The surface this nanobody covers is mostly helical, with exposed hydrophobic side chains flanked by glutamates and lysines. It belongs to a Dabb family protein from Oceanispirochaeta, and the sequence here may be just one domain of it. All the structures and binding effects that follow come from a prediction model, with no laboratory measurement behind them.

The target: MIKHVVMWTLKDKTKAEELKKAIDSMKGKISSLTDIECGINYNENADCDLVLISMHKTRQDLDAYQVDPIHKEVGVLIGGSVSSRHAVDFEY

The starting nanobody: QVQLVESGGGLVQAGGSLRLSCAASGFTYRIPVTWWYRQAPGKEREWVAAITESGRLSWYADSVKGRFTISRDNAKNTVYLQMNSLKPEDTAVYYCNVLTQTSSGGFDDYWGQGTQVTVSA

The two are predicted to dock like this:
């Protein structure tokens, strides 16, 4: 099993709920995506504003998810909305 | 040059339905997401629904989920908002909004003129 964790800082923090709903809407729509959740930072002293945690059965499924047309469309929206991106992928 | 034109607004009784259209023309860049927003008198503008360019993904504000449906016809370059089970609190000017990515990595923000929806009790 693979977890894909991405943290962002947002250009406009007031967009966090809309971006969360866009990310959450992918749940159940991509066969290579086992599960996904998106969290909005509550701690004013934290480094980042928004986190995505996705789960995949294999490394190959994570690769398929990354190039899925649905993910790419959400990715364009996210890419235009963020000022930094940090990611870690790990087996569990 | 670039234009967004909303249509389909009007007066309807509570419980009724309306279908709004947003026709886009003159855009030379991709429009990855199209939104519907609304603004009631004396209130701030709020997002209502969004749809991706392909139409494969859409999402909604909680206040309209289950009652409104966003869709698109790419042959006509038009996005629709089907509004069912309308309530007086849905009364607002409805706007479509698109973002296009600039060469500098930002977005240009385009809005239509709006269409009035009035829901009577």
């Amino acid at each position: 099993m693979i977890k894909h964790v991405v943290m962002w800082t947002l250009k406009d923090k007031t967009k966090a709920e809309e971006l969360k709903k866009a990310i959450d809407s992918m749940k159940g729509k991509i066969s290579s995506l086992t599960d996904i959740e998106c969290g909005i930072n509550y701690n004013e002293n934290a480094d980042c504003d928004l986190v995505l945690i996705s789960m995949h059965k294999t490394r190959q499924d994570l690769d398929a998810y990354q190039v899925d047309p649905i993910h790419k469309e959400v990715g364009v929206l996210i890419g235009g909305s963020v000022s930094s991106r940090h990611a870690v992928d790990f087996e569990y | 040059q670039v234009q967004l034109v909303e249509s389909g607004g009007g007066l309807v009784q509570a419980g009724g339905s309306l279908r709004l259209s947003c026709a886009a023309s003159g855009f030379t860049y991709r429009i990855p997401v199209t939104w519907w927003y609304r603004q009631a008198p004396g209130k701030e503008r709020e997002w209502v629904a969004a749809i991706t360019e392909s139409g494969r993904l859409s999402w909604y504000a909680d206040s309209v989920k289950g009652r409104f449906t966003i869709s698109r016809d790419n042959a006509k370059n038009t996005v629709y908002l089907q509004m069912n089970s309308l309530k007086p609190e849905d009364t607002a000017v409805y706007y479509c909004n698109v973002l296009t990515q600039t060469s500098s990595g930002g977005f240009d923000d385009y809005w239509g003129q709006g269409t009035q929806v009035t829901v009577s009790a």

Numbering runs sequentially along each chain, without an antibody scheme. At the start, the binder's CDR1 rests against target V76 and L77, its CDR2 reaches from K21 to E73 and L77, and its CDR3 touches G80. Framework residues meet target K15, E18 and K21. Each round makes one mutation in the working design, the best so far.

With E to R at position 53, in CDR2, affinity will probably fall sharply. The binder's E53 hydrogen-bonds to target E73 through its backbone. Arginine might seem a natural partner for that glutamate, but the model finds no reliable way to dock the variant, and the old contact doesn't explain why.

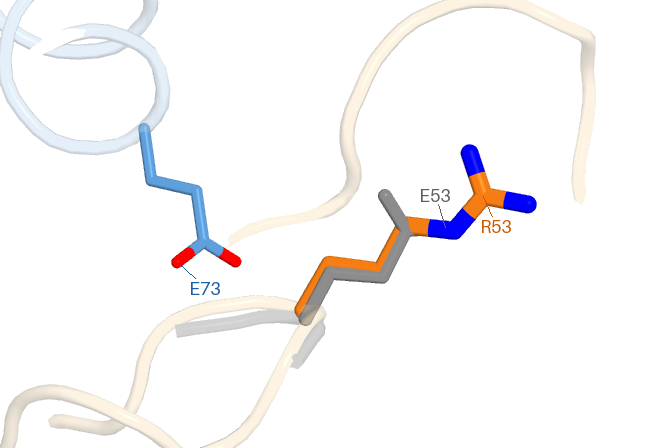
E to R at position 53, overlaid on the earlier pose beside target E73, with the old side chain gray, the new one orange and the target blue. Only one of the repeated predictions is pictured each time, with dashes for its possible hydrogen bonds; the text goes by what most predictions agree on, which may be fewer bonds.

Round two, G to E at position 106 in CDR3, is a predicted improvement on the working design. Neither residue keeps steady contact with the target. Elsewhere, binder W59 gains packing and a hydrogen bond with target E18, while binder Y37 loses its bond to K15. Replacing a flexible glycine may help indirectly by restraining the loop. E106 is carried forward.

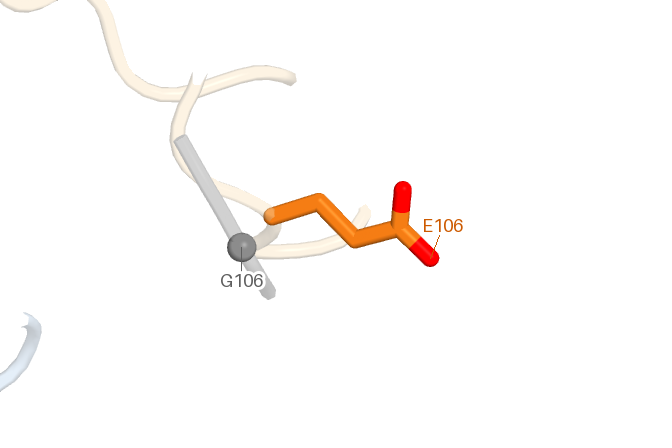
G to E at position 106, with the old binder overlaid on the new pose and no target residue close enough to draw.

Per the model, T to N at position 52, in CDR2, probably impairs recognition of the target. Threonine lies against target E73 and hydrogen-bonds to it. Asparagine is polar too, but it makes no lasting contact, and the binder sits differently. Shape may matter more here than polarity.

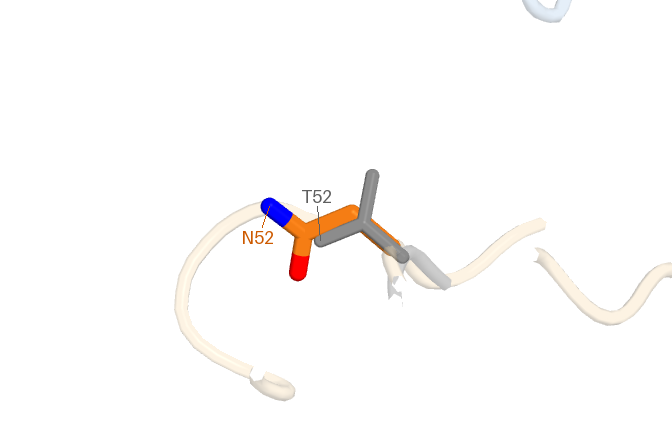
T to N at position 52, with the old binder overlaid on the new pose and no target residue within drawing range.

L to M at position 57, also in CDR2, is predicted to reduce affinity greatly. Leucine nestles against target S25, M26, K29 and I70, and with methionine the docking becomes uncertain. A longer, floppier chain may fill that space less well.

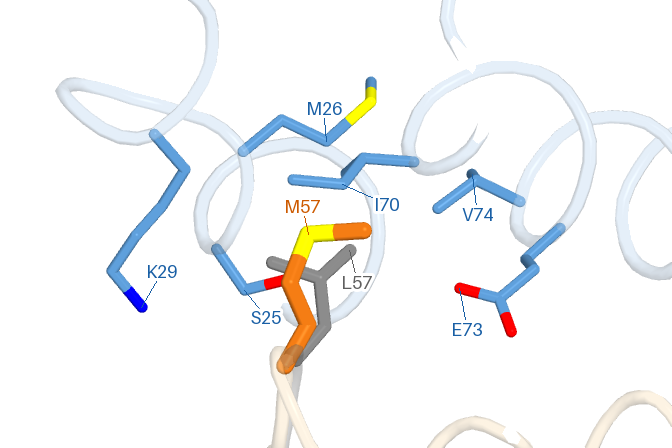
L to M at position 57, overlaid on the earlier pose among target S25, M26, K29, I70, E73 and V74.

If S becomes A at position 54, in CDR2, the binder is expected to bind far worse. Serine hydrogen-bonds to target E73 through its backbone and its hydroxyl. Alanine lacks the hydroxyl, which may be part of why no dependable complex emerges.

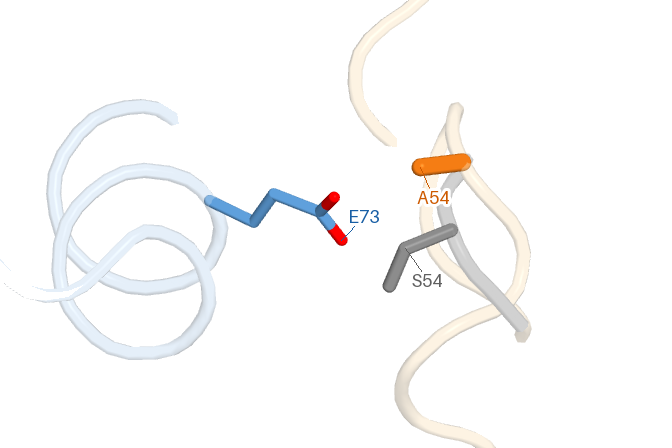
S to A at position 54, beside target E73.

With S to T at position 54, affinity will probably drop steeply. Threonine keeps the hydrogen bonding to target E73 and adds packing, and binder Y37 gains bonds to K15 and E18. However, binder P32, W35 and L57 lose touch with target V76, E18 and M26, respectively. A hydroxyl is evidently not enough, and the extra methyl may disturb how the binder sits.

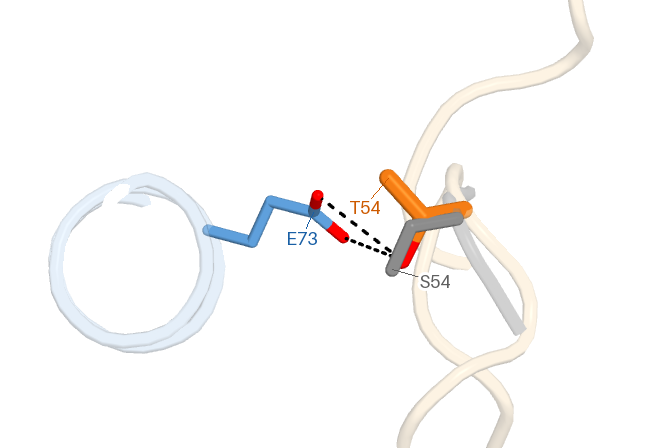
S to T at position 54, next to target E73.

Round seven, P to V at position 32 in CDR1, comes out ahead of the working design in the prediction. Both residues lean on target V76, so the contacts don't explain the gain. Valine may fit this hydrophobic neighbor better, or free the backbone from proline's constraint. V32 stays.

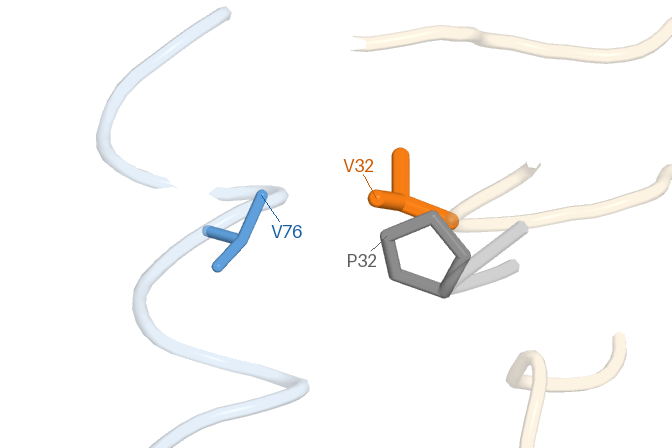
P to V at position 32, with target V76.

Per the model, T to S at position 102, in CDR3, probably leaves recognition intact. Neither side chain settles against the target. A backbone hydrogen bond from binder E53 to target E73 shows up without an apparent benefit, and the working design keeps T102.

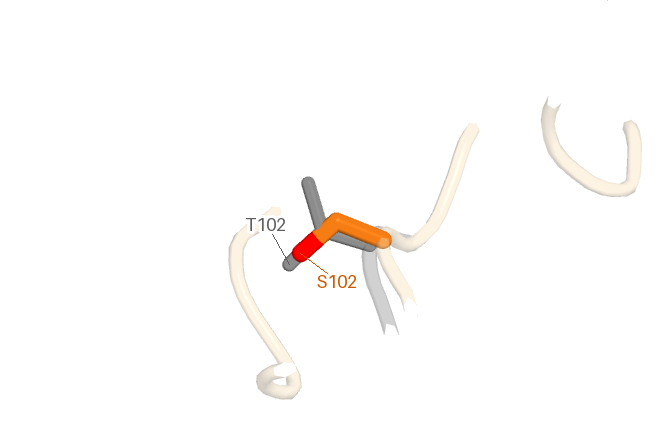
T to S at position 102, with no target residue near enough to show.

Compared with the working design, L to Y at position 57 is predicted to weaken binding severely. Leucine's contacts with target S25, M26, K29 and I70 give way to a complex the model cannot place with confidence. Together with methionine, this suggests a site suited to leucine's compact, branched shape.

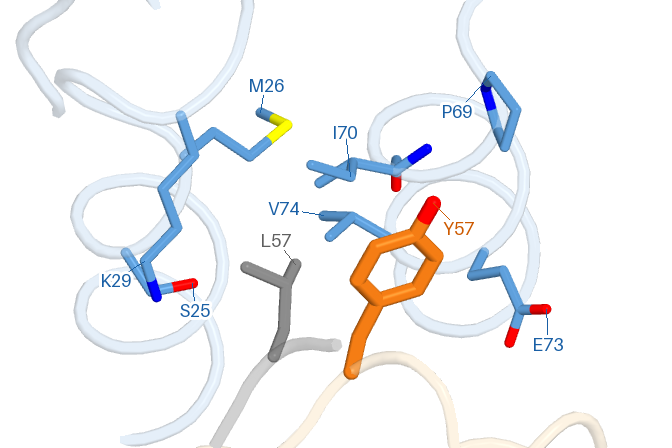
L to Y at position 57, among target S25, M26, K29, P69, I70, E73 and V74.

If W becomes D at position 59, in CDR2, predicted binding is much worse. Tryptophan spans target E18, K21, A22 and L77 and hydrogen-bonds to E18. With aspartate, no trustworthy arrangement is found. The likely costs are losing that broad ring and bringing a negative charge near E18.

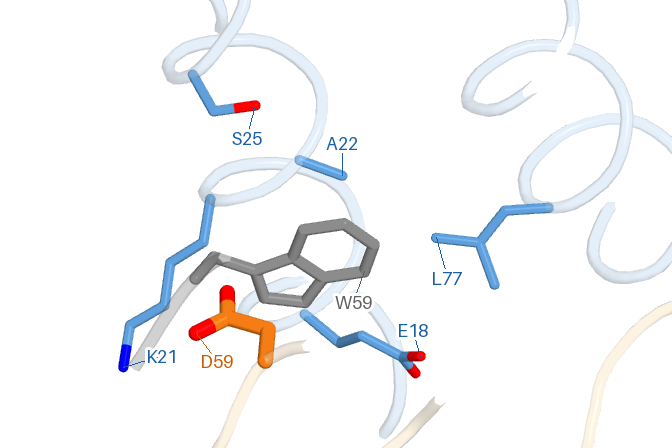
W to D at position 59, facing target E18, K21, A22, S25 and L77.

With T to V at position 52, affinity will probably stay put. Valine has nearly threonine's shape and still rests against target E73, though it gives up the hydrogen bond. That bond therefore looks dispensable, provided the small branched shape survives. T52 remains.

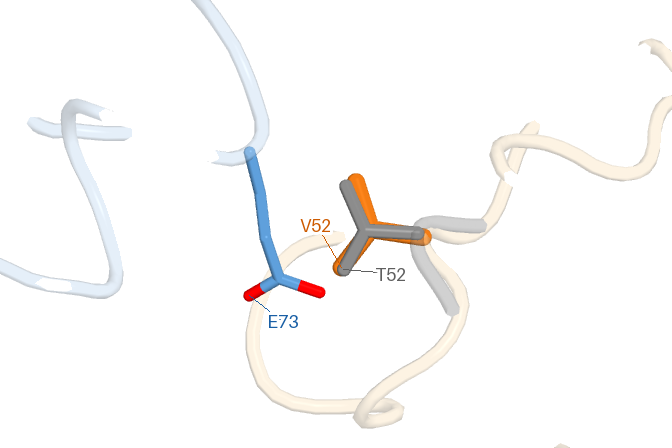
T to V at position 52, beside target E73.

Round twelve, T to E at position 52, is a large predicted step back. Threonine's close fit with target E73 is replaced by uncertain docking. Glutamate is longer and would put like charges together, and either could be responsible.

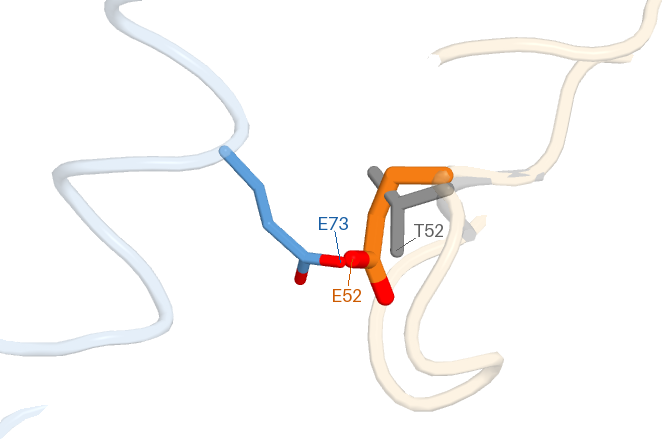
T to E at position 52, overlaid on the earlier pose near target E73.

Per the model, S to I at position 58, in CDR2, probably makes little difference to recognition. Serine only grazes target S25, and isoleucine finds no steady partner. Binder W35 and Y37 pick up packing with target L19 and E18, respectively, but the mutation is not kept.

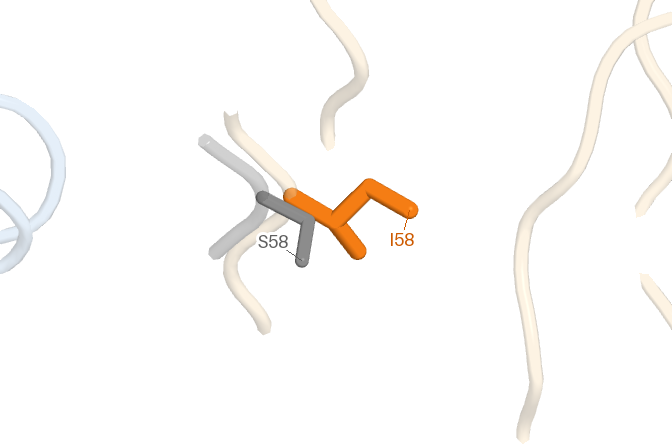
S to I at position 58, with no target residue close enough to draw.

S to R at position 54 is predicted to reduce affinity relative to the working design. Arginine keeps the backbone bond to target E73 and lies against it, but the side-chain bond goes. Binder R56 adds contact with target P69 and E73. The setback is smaller than with alanine or threonine, so neither size nor the hydroxyl alone explains the preference for serine.

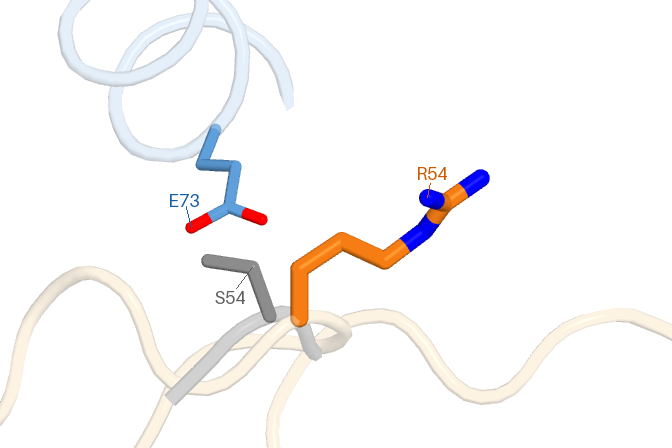
S to R at position 54, alongside target E73.

If L becomes F at position 99, in CDR3, the binder is expected to bind better. Leucine just brushes target L77, whereas phenylalanine presses against L77 and G80. Glycine has no side chain, so it plausibly leaves room for a flat ring to lie on the helix. Binder D109 also gains a salt bridge to target K15, while T52 loses its hydrogen bond to E73. F99 joins the working design.

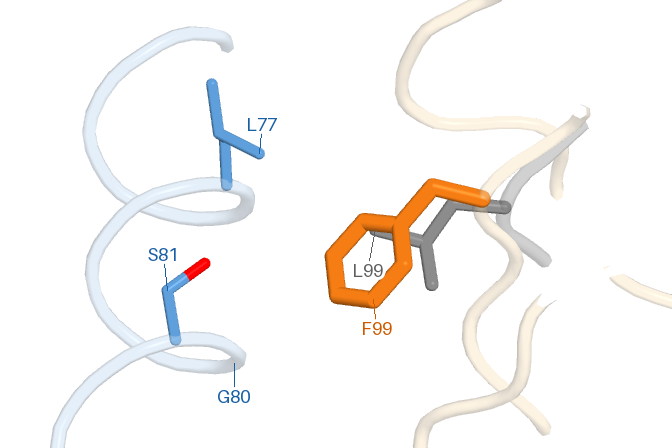
L to F at position 99, with target L77, G80 and S81.

With Q to R at position 101, in CDR3, affinity will probably fall a long way. Either residue only skims target V76. Binder Y37 gains a hydrogen bond to target K15, but D109 loses its salt bridge to K15 and W59 its bond to the backbone of E18. The damage seems indirect, perhaps from a shift in the loop.

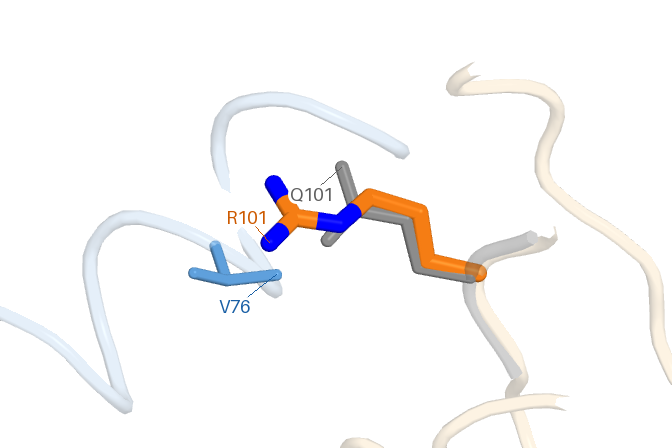
Q to R at position 101, near target V76.

The best design overall combines P to V at position 32, L to F at position 99 and G to E at position 106. It is predicted to bind far better than the start, with a confidently modelled interface.

Its sequence: QVQLVESGGGLVQAGGSLRLSCAASGFTYRIVVTWWYRQAPGKEREWVAAITESGRLSWYADSVKGRFTISRDNAKNTVYLQMNSLKPEDTAVYYCNVFTQTSSGEFDDYWGQGTQVTVSA

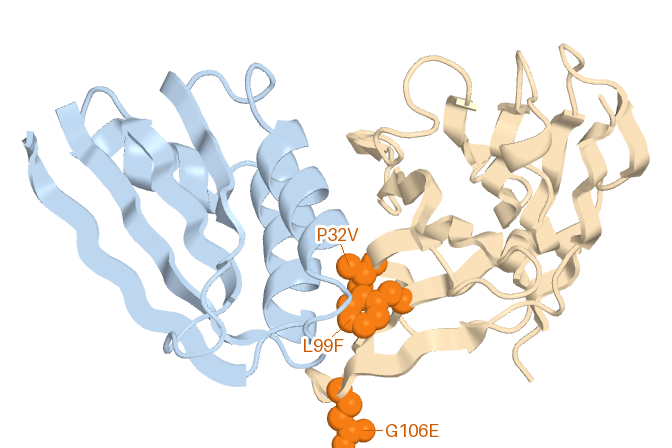
The whole final complex, with the target pale blue, the binder pale orange and the side chains that differ from the start as orange spheres.

The predictions favor a binder that covers target V76, L77, G79 and G80 with hydrophobic side chains, supplied here by V32, V33, W35, F99 and F107. They favor a broad tryptophan at binder position 59, over target K21, A22 and L77, and leucine at 57, against S25, K29 and I70. Beside target E73, they prefer serine at 54 and a small branched residue, threonine or valine, at 52.

Salt bridges line the edges, joining binder R56, D62 and D109 to target E73, K21 and K15, respectively. These positions were never varied, and D62 also sits near the like charge of target E17. Away from direct contact, glutamate is favored over glycine at binder position 106.

The changes the model disfavors are asparagine or glutamate at 52, alanine or threonine at 54, methionine or tyrosine at 57, aspartate at 59, and arginine at 53, 54 or 101. On this surface, the predictions seem to reward a close fit more than an opposite charge placed near a glutamate.